How does a small antibody domain hold on to a surface that is greasy in one place and charged in the next? The target here is a Toprim domain-containing protein from Archaea, and the binder is a nanobody, a single antibody domain that makes contact mostly through its three variable loops (the CDRs). Every structure and every verdict on binding below is computed; nothing has been measured.

Target: MGHSNRSFPSNDRELLEAIDGWIEDVNMLDEGTVILVEGMKDTTALRTLGVVHPIVEVNKGRNMFDLVSDLRSEGCVNLVILTDWDRTGGIIASRIRKACSRLGVDYDLDRRRELSFLVGKWISCVESLPVFISHLDR

Starting nanobody: QVQLQESGGGLVQPGGSLRLSCAASGSTVSTATVGWYRQAPGKQREPVAISEPGLPPTYAEPVKGRFTISRDNAQNKVYLQMNSLKPEDTAVYYCWLLDLETLKLSWGQGTQVTVSS

Here is the predicted structure of the unmutated complex.
């Protein structure tokens, strides 16, 4: 209820402002938030952009139920799922969501959906976001 | 069992400096994600700084350019150097550690920092 639905940005400057707003929204999430990404390059990208919440990189060999269970037992109260917005990343996101539902852990797919809406035409992952932004900010 | 103990807090005048220390046992600082959160009276905890192994640190906007997180891997400690302190920095500061092998997220008990004239 806090944000009105905005139209898609009409130029590069508006797109940059929307992306900056997304970063700020992520950083304003409450304590107990942990961000889930696919790999180290995603972590690097988010840190380059100034994201300051804990980040956990999902490993393909690690069971998503065990991952969510471990995080829940350590006080995580909200999992922000930022896997790639391609087919493989969507499967991973669905597995994490299902584990959260079974374990009663809150999750956030809104940040992923919002970001993919803004930039999904050009890139499919957070890893690519800093370079994409640099091309817009010319 | 992972244990974190903060120290180095205190009362300081605006513009002053403090160095917070966090001694870790039960986990290895050099291979963990480490950071600092703070909680001002009546507010939620907020992140201050985060450091991953092998990556440059990241800072929350209100402290960027004034605070520096660092590690002493040999002594298994994490530090927060706080310069140009402002009354708005008054808070309890918590060290935290994410063990990247076990996914155990651990918190210290906190150290009080008070900035006032």
């Amino acid at each position: 209820m806090g944000h009105s639905n905005r139209s898609f940005p009409s130029n590069d400057r508006e797109l940059l402002e929307a992306i900056d707003g997304w970063i700020e929204d992520v950083n304003m999430l409450d304590e107990g938030t942990v961000i889930l990404v696919e790999g180290m390059k995603d972590t690097t990208a988010l840190r380059t952009l100034g994201v300051v919440h804990p980040i956990v990189e999902v490993n393909k060999g690690r069971n998503m139920f065990d991952l969510v269970s471990d995080l829940r037992s350590e006080g995580c109260v909200n999992l922000v799922i930022l896997t790639d917005w391609d087919r493989t990343g969507g499967i991973i996101a669905s597995r994490i969501r299902k584990a959260c539902s079974r374990l009663g852990v809150d999750y956030d797919l809104d940040r992923r959906r919002e970001l993919s809406f803004l930039v999904g035409k050009w890139i499919s992952c957070v890893e690519s976001l800093p370079v994409f932004i640099s091309h817009l900010d010319r | 069992q992972v244990q974190l103990q903060e120290s180095g807090g205190g009362l300081v005048q605006p513009g002053g400096s403090l160095r917070l220390s966090c001694a870790a046992s039960g986990s290895t600082v050099s291979t963990a994600t480490v950071g600092w959160y703070r909680q001002a009276p009546g507010k939620q905890r907020e992140p201050v700084a985060i450091s991953e192994p092998g990556l440059p640190p990241t800072y929350a906007e209100p402290v960027k350019g004034r605070f520096t997180i660092s590690r002493d891997n040999a002594q298994n400690k994490v530090y927060l150097q706080m310069n140009s302190l402002k009354p708005e920095d008054t808070a309890v500061y918590y060290c935290w550690l994410l063990d990247l092998e076990t996914l155990k997220l651990s918190w210290g008990q906190g150290t009080q920092v008070t900035v006032s004239s």

Residues are numbered sequentially along each chain, so the nanobody's numbers may differ from standard antibody schemes.

The target's Val52, Pro54, Val56, Leu67 and Leu71 offer nonpolar surface, which favors nonpolar side chains that shed water. Among them sit positively charged Arg47 and the acids Asp30, Glu31, Asp70 and Glu74, which favor partners of opposite charge. The starting nanobody addresses both kinds of surface. In its CDR2, Glu52 forms a salt bridge with Arg47; in its CDR3, Leu98 and Leu103 cover Val56, while Lys104 pairs with Glu74. Each variant below changes the best design so far, called the parent.

What happens if two CDR3 leucines change together, Leu98 to Val and Leu105 to Tyr? The pair is predicted to destabilize the complex severely, so the parent stays. There, Leu98 lies against the target's Val56 and Leu105 against Glu74. The variant yields no placement reliable enough to read contacts from. Shorter Val may cover Val56 less well, but the two substitutions cannot be judged separately.

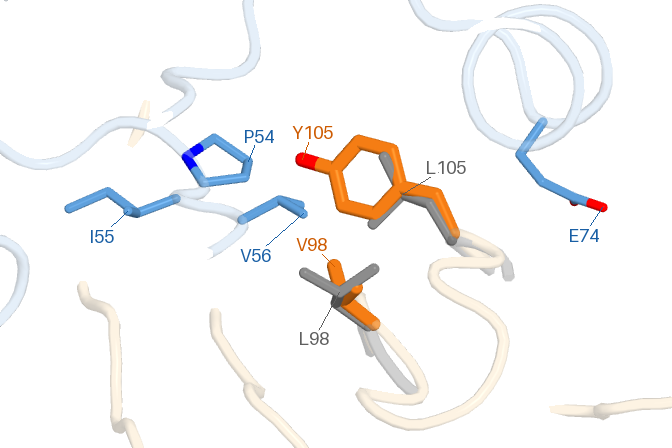
Leu98 to Val and Leu105 to Tyr, laid onto the parent's pose, with the old side chains gray, the new ones orange and the target's Pro54, Ile55, Val56 and Glu74 blue. In every panel, a dashed line is a polar contact in that particular model; the discussion ignores those that don't recur across predictions.

Does it matter how long the acid in CDR2 is? Take Glu52 to Asp, which keeps the charge but shortens the side chain. The variant comes out ahead in the prediction and becomes the parent. Glu52 touches Thr43 and Arg47 as well as forming its salt bridge; Asp52 keeps only the salt bridge. Elsewhere, the binder's Leu103 now also reaches the target's Asp70 and Leu71. The shorter acid perhaps lets the nanobody settle slightly differently while preserving the charge pair.

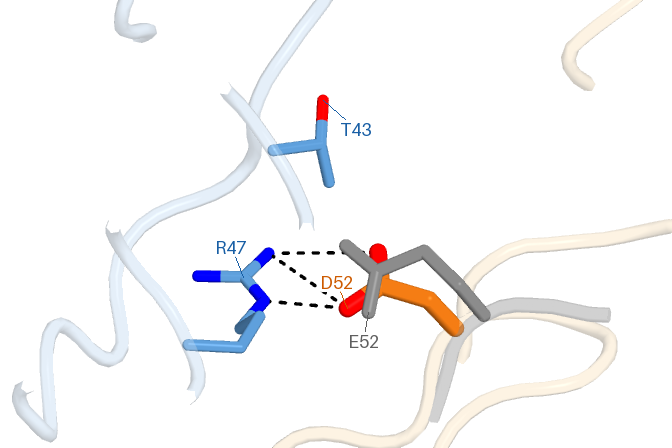
Glu52 to Asp, beside the target's Thr43 and Arg47.

Could CDR2 take larger side chains, with Asp52 to Tyr and Leu55 to Arg? Predicted affinity decreases greatly, and the parent is kept. In it, Asp52 holds Arg47 by a salt bridge and Leu55 rests on Thr44. No dependable pose emerges for the variant. A likely factor is that Tyr has no negative charge to offer Arg47, though Arg55 may contribute too.

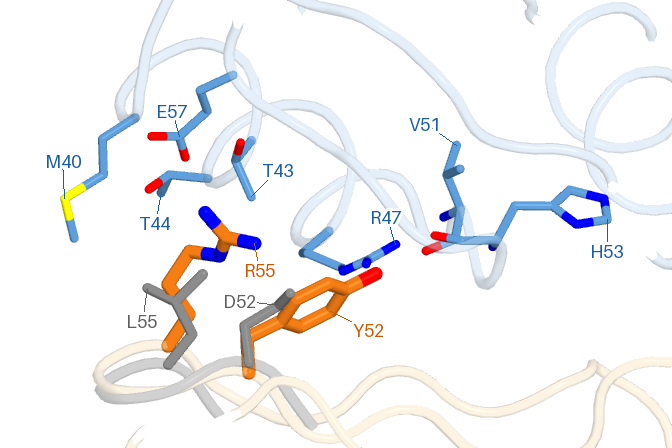
Asp52 to Tyr and Leu55 to Arg, laid onto the parent's pose, near the target's Met40, Thr43, Thr44 and Arg47.

What about position 55 alone, with Leu55 to Tyr? This variant comes out behind in the prediction, and the parent stands. Yet the contacts look richer: where Leu55 meets only Thr44, Tyr55 meets Met40, Thr43 and Thr44 and hydrogen-bonds to Thr44. The binder's Tyr37 also gains contact with Glu31 and a hydrogen bond to His53. Nothing in these contacts explains the loss.

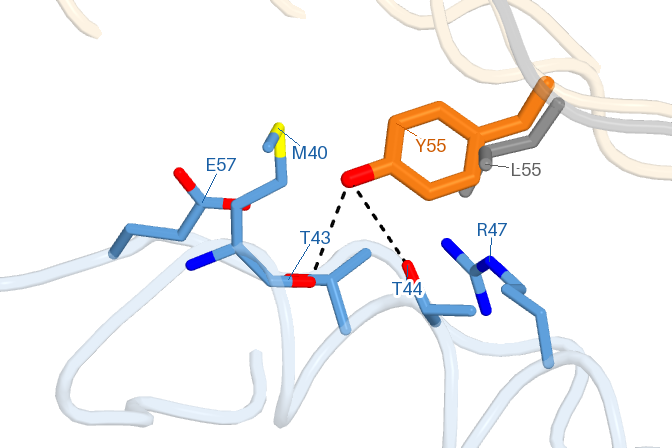
Leu55 to Tyr, beside the target's Met40, Thr43, Thr44 and Arg47.

Next comes Leu103 to Arg in CDR3: can a long, positively charged side chain stand in for a greasy one? It is predicted to destabilize the complex strongly, and the parent remains. Leu103 touches the target's Val56, Arg62, Leu67, Asp70 and Leu71; the variant has no trustworthy pose to compare. With the rest of the parent unchanged, Arg probably fails to replace the nonpolar cover that Leu gives Val56, Leu67 and Leu71.

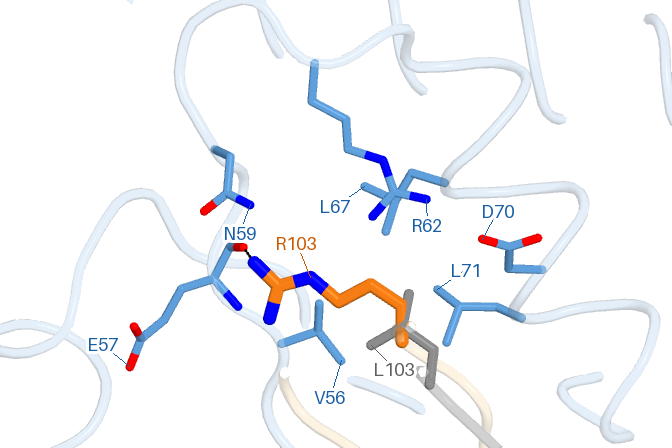
Leu103 to Arg, among the target's Val56, Arg62, Leu67, Asp70 and Leu71.

Asn is close to Asp in size but carries no charge. So what do Asp52 to Asn and Leu55 to Asn do together? Predicted affinity drops sharply, and the parent is retained. The parent's Asp52 pairs with Arg47 and its Leu55 lies on Thr44, whereas the variant's position is too uncertain to interpret. Asn52 cannot form a salt bridge, which plausibly hurts, but the polar Asn55 changes at the same time.

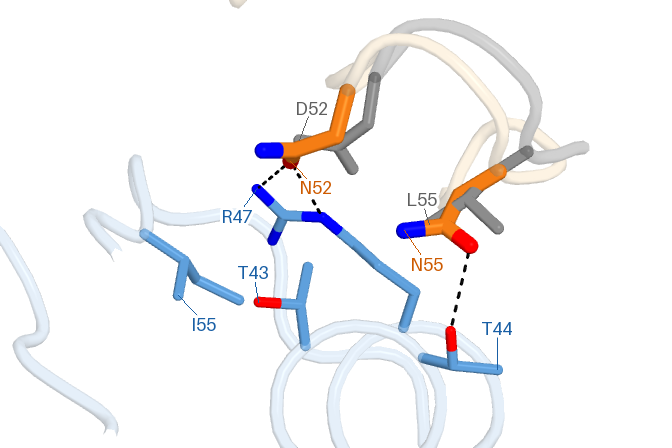
Asp52 to Asn and Leu55 to Asn, near the target's Thr43, Thr44, Arg47 and Ile55.

And if Leu103 is simply cut back, Leu103 to Ala? The variant comes out behind in the prediction, so it is not carried forward. Of the residues Leu103 touches, Ala103 keeps only Leu71, losing Val56, Arg62, Leu67 and Asp70. The simplest inference is size: Ala is too small to fill the space Leu occupies.

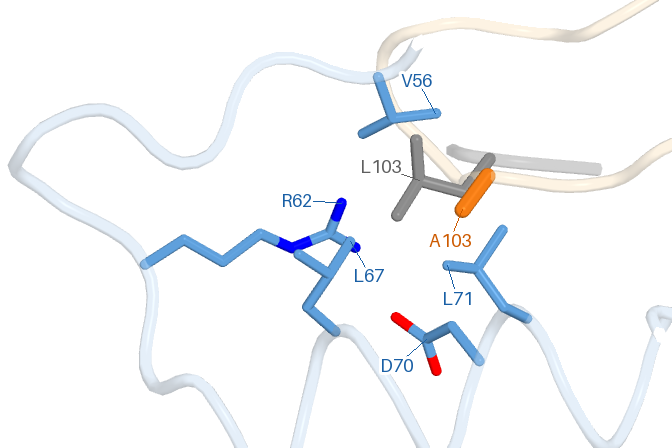
Leu103 to Ala, among the target's Val56, Arg62, Leu67, Asp70 and Leu71.

Can CDR3 trade one nonpolar residue for another and one positive residue for another, with Leu98 to Phe and Lys104 to Arg? Predicted affinity stays about the same, and the parent keeps its place. Leu98 only grazes Pro54, Ile55 and Val56, while Phe98 sits firmly against Pro54 and Val56. Arg104 still touches Glu74 but lacks Lys104's salt bridge. Contacts from the binder's Gln44 to Asp30, Arg45 to Glu31 and Thr58 to Val52 also disappear, so gains and losses may roughly cancel.

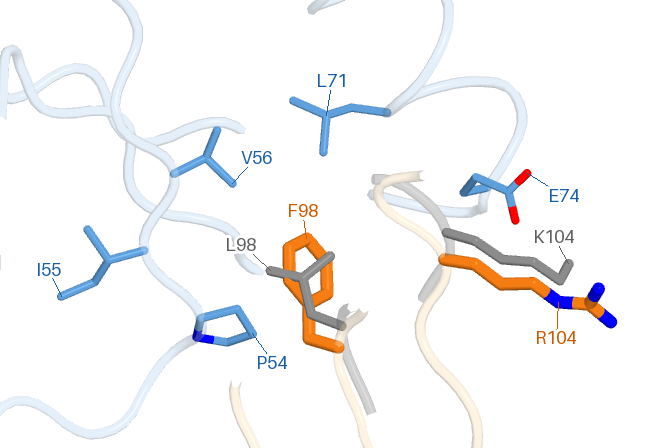
Leu98 to Phe and Lys104 to Arg, near the target's Pro54, Ile55, Val56 and Glu74.

How does the parent respond to Asp52 to Asn combined with Leu103 to Phe, a larger and aromatic residue? The combination is predicted to destabilize the complex badly, and the parent is unchanged. Asp52's salt bridge with Arg47 and Leu103's contacts around Val56, Leu67 and Leu71 have no readable counterparts, because the variant's pose is unreliable. Losing the charge at 52 is again a reasonable suspect, but Phe103 cannot be cleared.

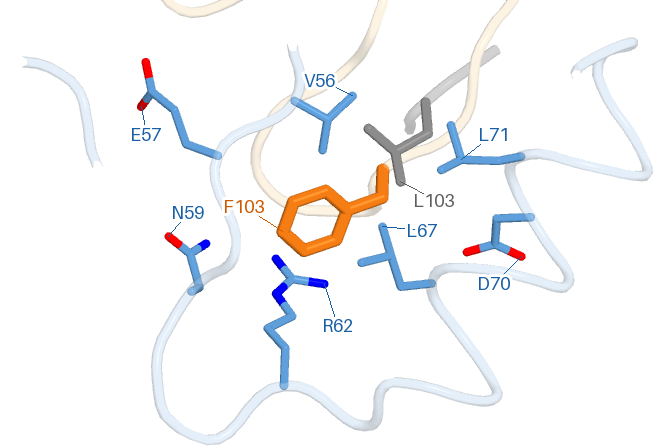
Leu103 to Phe, among the target's Val56, Arg62, Leu67, Asp70 and Leu71.

Suppose a nonpolar residue turns polar and a large one vanishes: Ile50 to Gln in CDR2 and Trp96 to Gly in CDR3. Predicted affinity decreases, and the parent holds. Ile50 lies against the target's Arg47 and Val52, and Trp96 against Pro54. In the variant the nanobody sits elsewhere, with Gln50 on the target's Phe8 and Phe117 and Gly96 just brushing Phe117. Losing nonpolar bulk at both positions may weaken the original placement, though their shares are unknown.

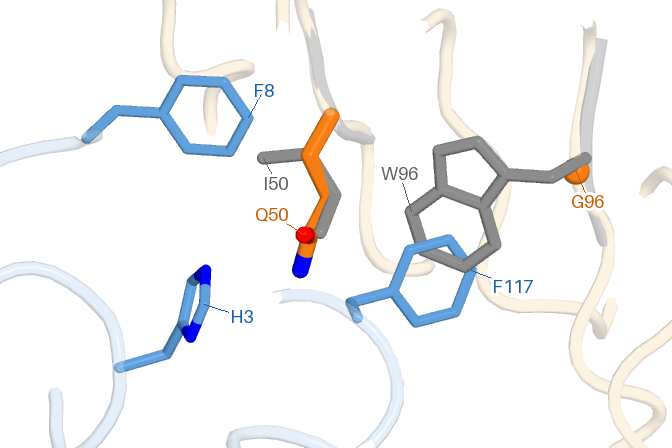
Ile50 to Gln and Trp96 to Gly in the variant's pose, with the old binder laid on, near the target's His3, Phe8 and Phe117.

Can substitutions matter where side chains have no clear contact? Consider Ala32 to Asn in CDR1 with Glu101 to Arg in CDR3. The pair is predicted to stabilize the complex and becomes the new parent. Residue 32 has no steady contact before or after, and residue 101 hydrogen-bonds to the target's Arg62 through its backbone in both designs. Gln44 even loses its hydrogen bond to Asp30. The contacts leave the improvement unexplained.

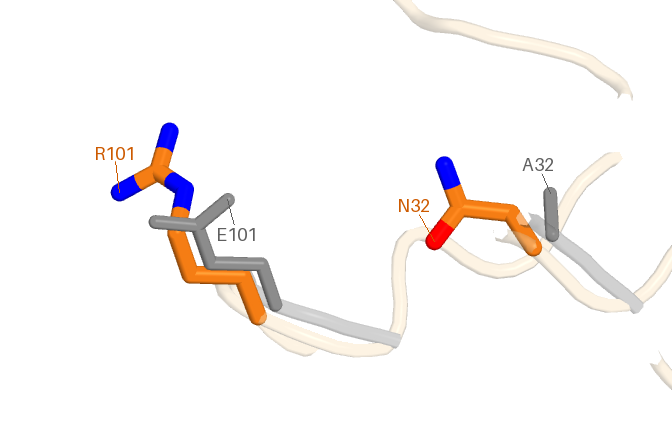
Ala32 to Asn and Glu101 to Arg, with no target residue close enough to be drawn.

Now three CDR3 positions change in this parent: Trp96 to Leu, Leu103 to Arg and Lys104 to Arg. Where does the prediction go? The variant comes out ahead and is carried forward as the parent. Trp96's contact with Pro54 shrinks to a light touch from Leu96. Arg103 gives up Val56, Arg62 and Leu71 but keeps Leu67 and Asp70, while Arg104 stays on Glu74 and swaps its salt bridge for a hydrogen bond to Ser73. The binder's Leu98 regains firm contact with Val56, Tyr37 meets His53 and Gln44 bonds to Asp30 again; Arg45's salt bridge with Glu31, Ile50's contact with His53 and the backbone bond to Arg62 are lost. Positive Arg103 beside negative Asp70 is a plausible help, but no single substitution can take the credit.

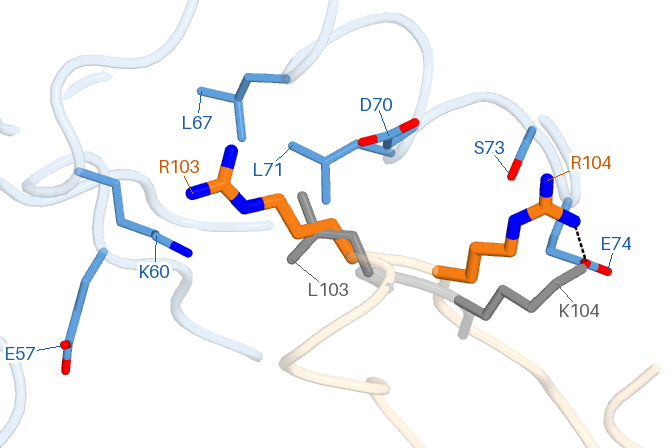
Leu103 to Arg and Lys104 to Arg, near the target's Leu67, Asp70, Ser73 and Glu74.

Is there room to adjust the nonpolar residues of CDR3, with Leu98 to Met and Leu105 to Thr? Predicted affinity falls steeply, and the parent stays. Leu98 covers Val56, and Leu105 lightly touches Val34, Pro54 and Glu74; the variant gives no secure pose. Thr is smaller and more polar than Leu, which may cost contact here, but Met98 could share the blame.

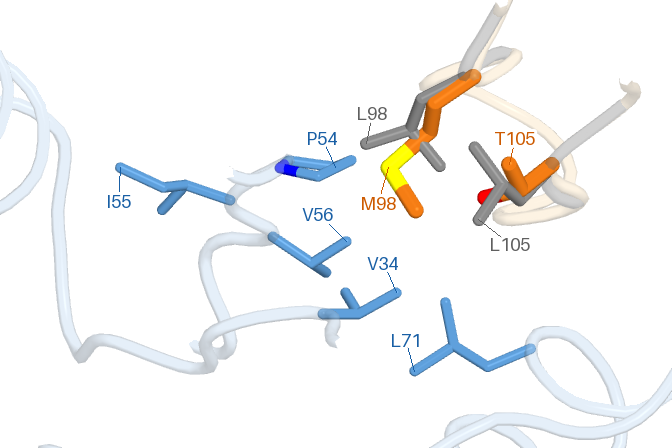
Leu98 to Met and Leu105 to Thr, laid onto the parent's pose, near the target's Val34, Pro54, Ile55 and Val56.

What if Asp52 to Ile, Leu105 to Tyr and Ser106 to His arrive together? This trio is predicted to destabilize the complex heavily, leaving the parent in place. Asp52 bridges to Arg47, while Leu105 and Ser106 make only light contact around Glu74. The variant cannot be placed with any assurance. Ile52 has no charge for Arg47, a probable part of the problem, though not separable from the rest.

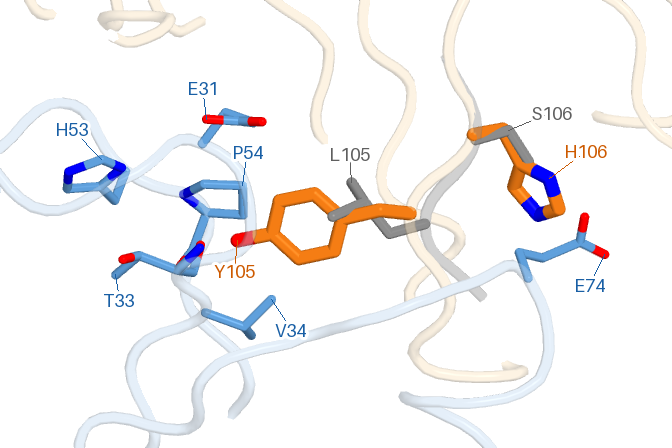
Leu105 to Tyr and Ser106 to His, laid onto the parent's pose, near the target's Val34, His53, Pro54 and Glu74.

And what follows from Asp52 to Ser and Tyr59 to Ile in CDR2, with Leu100 to Asn in CDR3? The variant comes out far behind in the prediction, and the parent is kept. Tyr59 and Leu100 merely skim Val52 and Ile55, whereas Asp52 holds Arg47 by its salt bridge. No contacts can be trusted in the new model. Uncharged Ser52 cannot make that bridge, a likely but unisolated cause.

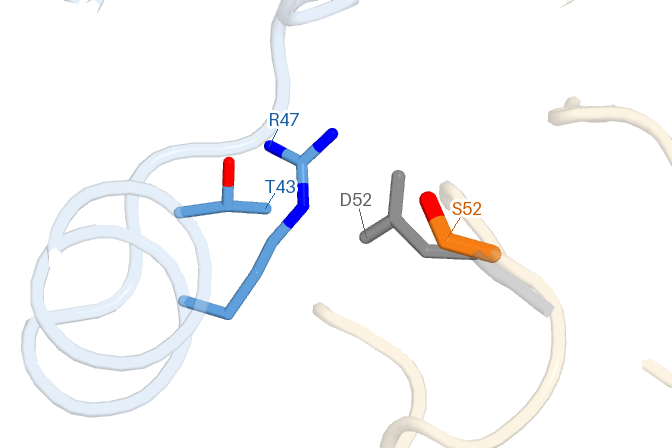
Asp52 to Ser, laid onto the parent's pose, beside the target's Thr43 and Arg47.

The best design overall is therefore the parent that carries Ala32 to Asn, Glu52 to Asp, Trp96 to Leu, Glu101 to Arg, Leu103 to Arg and Lys104 to Arg. Its predicted affinity is far higher than the starting nanobody's.

Final nanobody: QVQLQESGGGLVQPGGSLRLSCAASGSTVSTNTVGWYRQAPGKQREPVAISDPGLPPTYAEPVKGRFTISRDNAQNKVYLQMNSLKPEDTAVYYCLLLDLRTRRLSWGQGTQVTVSS

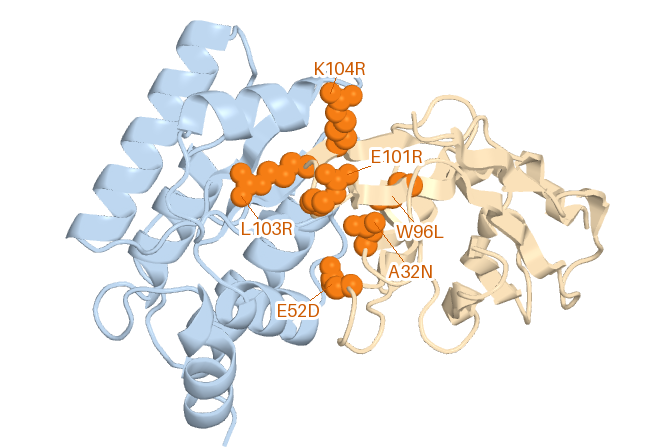
The whole final complex, with the target pale blue, the binder pale orange and the side chains that differ from the start shown as orange spheres.

So what does this target want from a binder? At position 52, the predictions favor a short acid facing Arg47: Asp improves on Glu, and every variant with an uncharged residue there fares far worse, though always alongside other substitutions. Nearby, they favor keeping Leu55, since Tyr alone does worse, and probably a nonpolar residue such as Ile50 against Arg47, Val52 and Pro54.

In CDR3, position 98 suits a nonpolar side chain against Val56. Leu is the safe choice and Phe is tolerated in company, while Val and Met appear only in failed pairs. Leu105 is also best left alone, although no variant tests it by itself. Position 104 calls for a positive side chain near Glu74, and both Lys and Arg serve. Position 103 depends on its surroundings: Ala is too small and Arg alone fails in the earlier parent, yet Arg belongs to the best design, where it lies beside Leu67 and Asp70.

The things to avoid, then, are giving up the negative charge opposite Arg47, thinning the nonpolar cover over Val56, and assuming that a substitution that fails alone must fail in every context.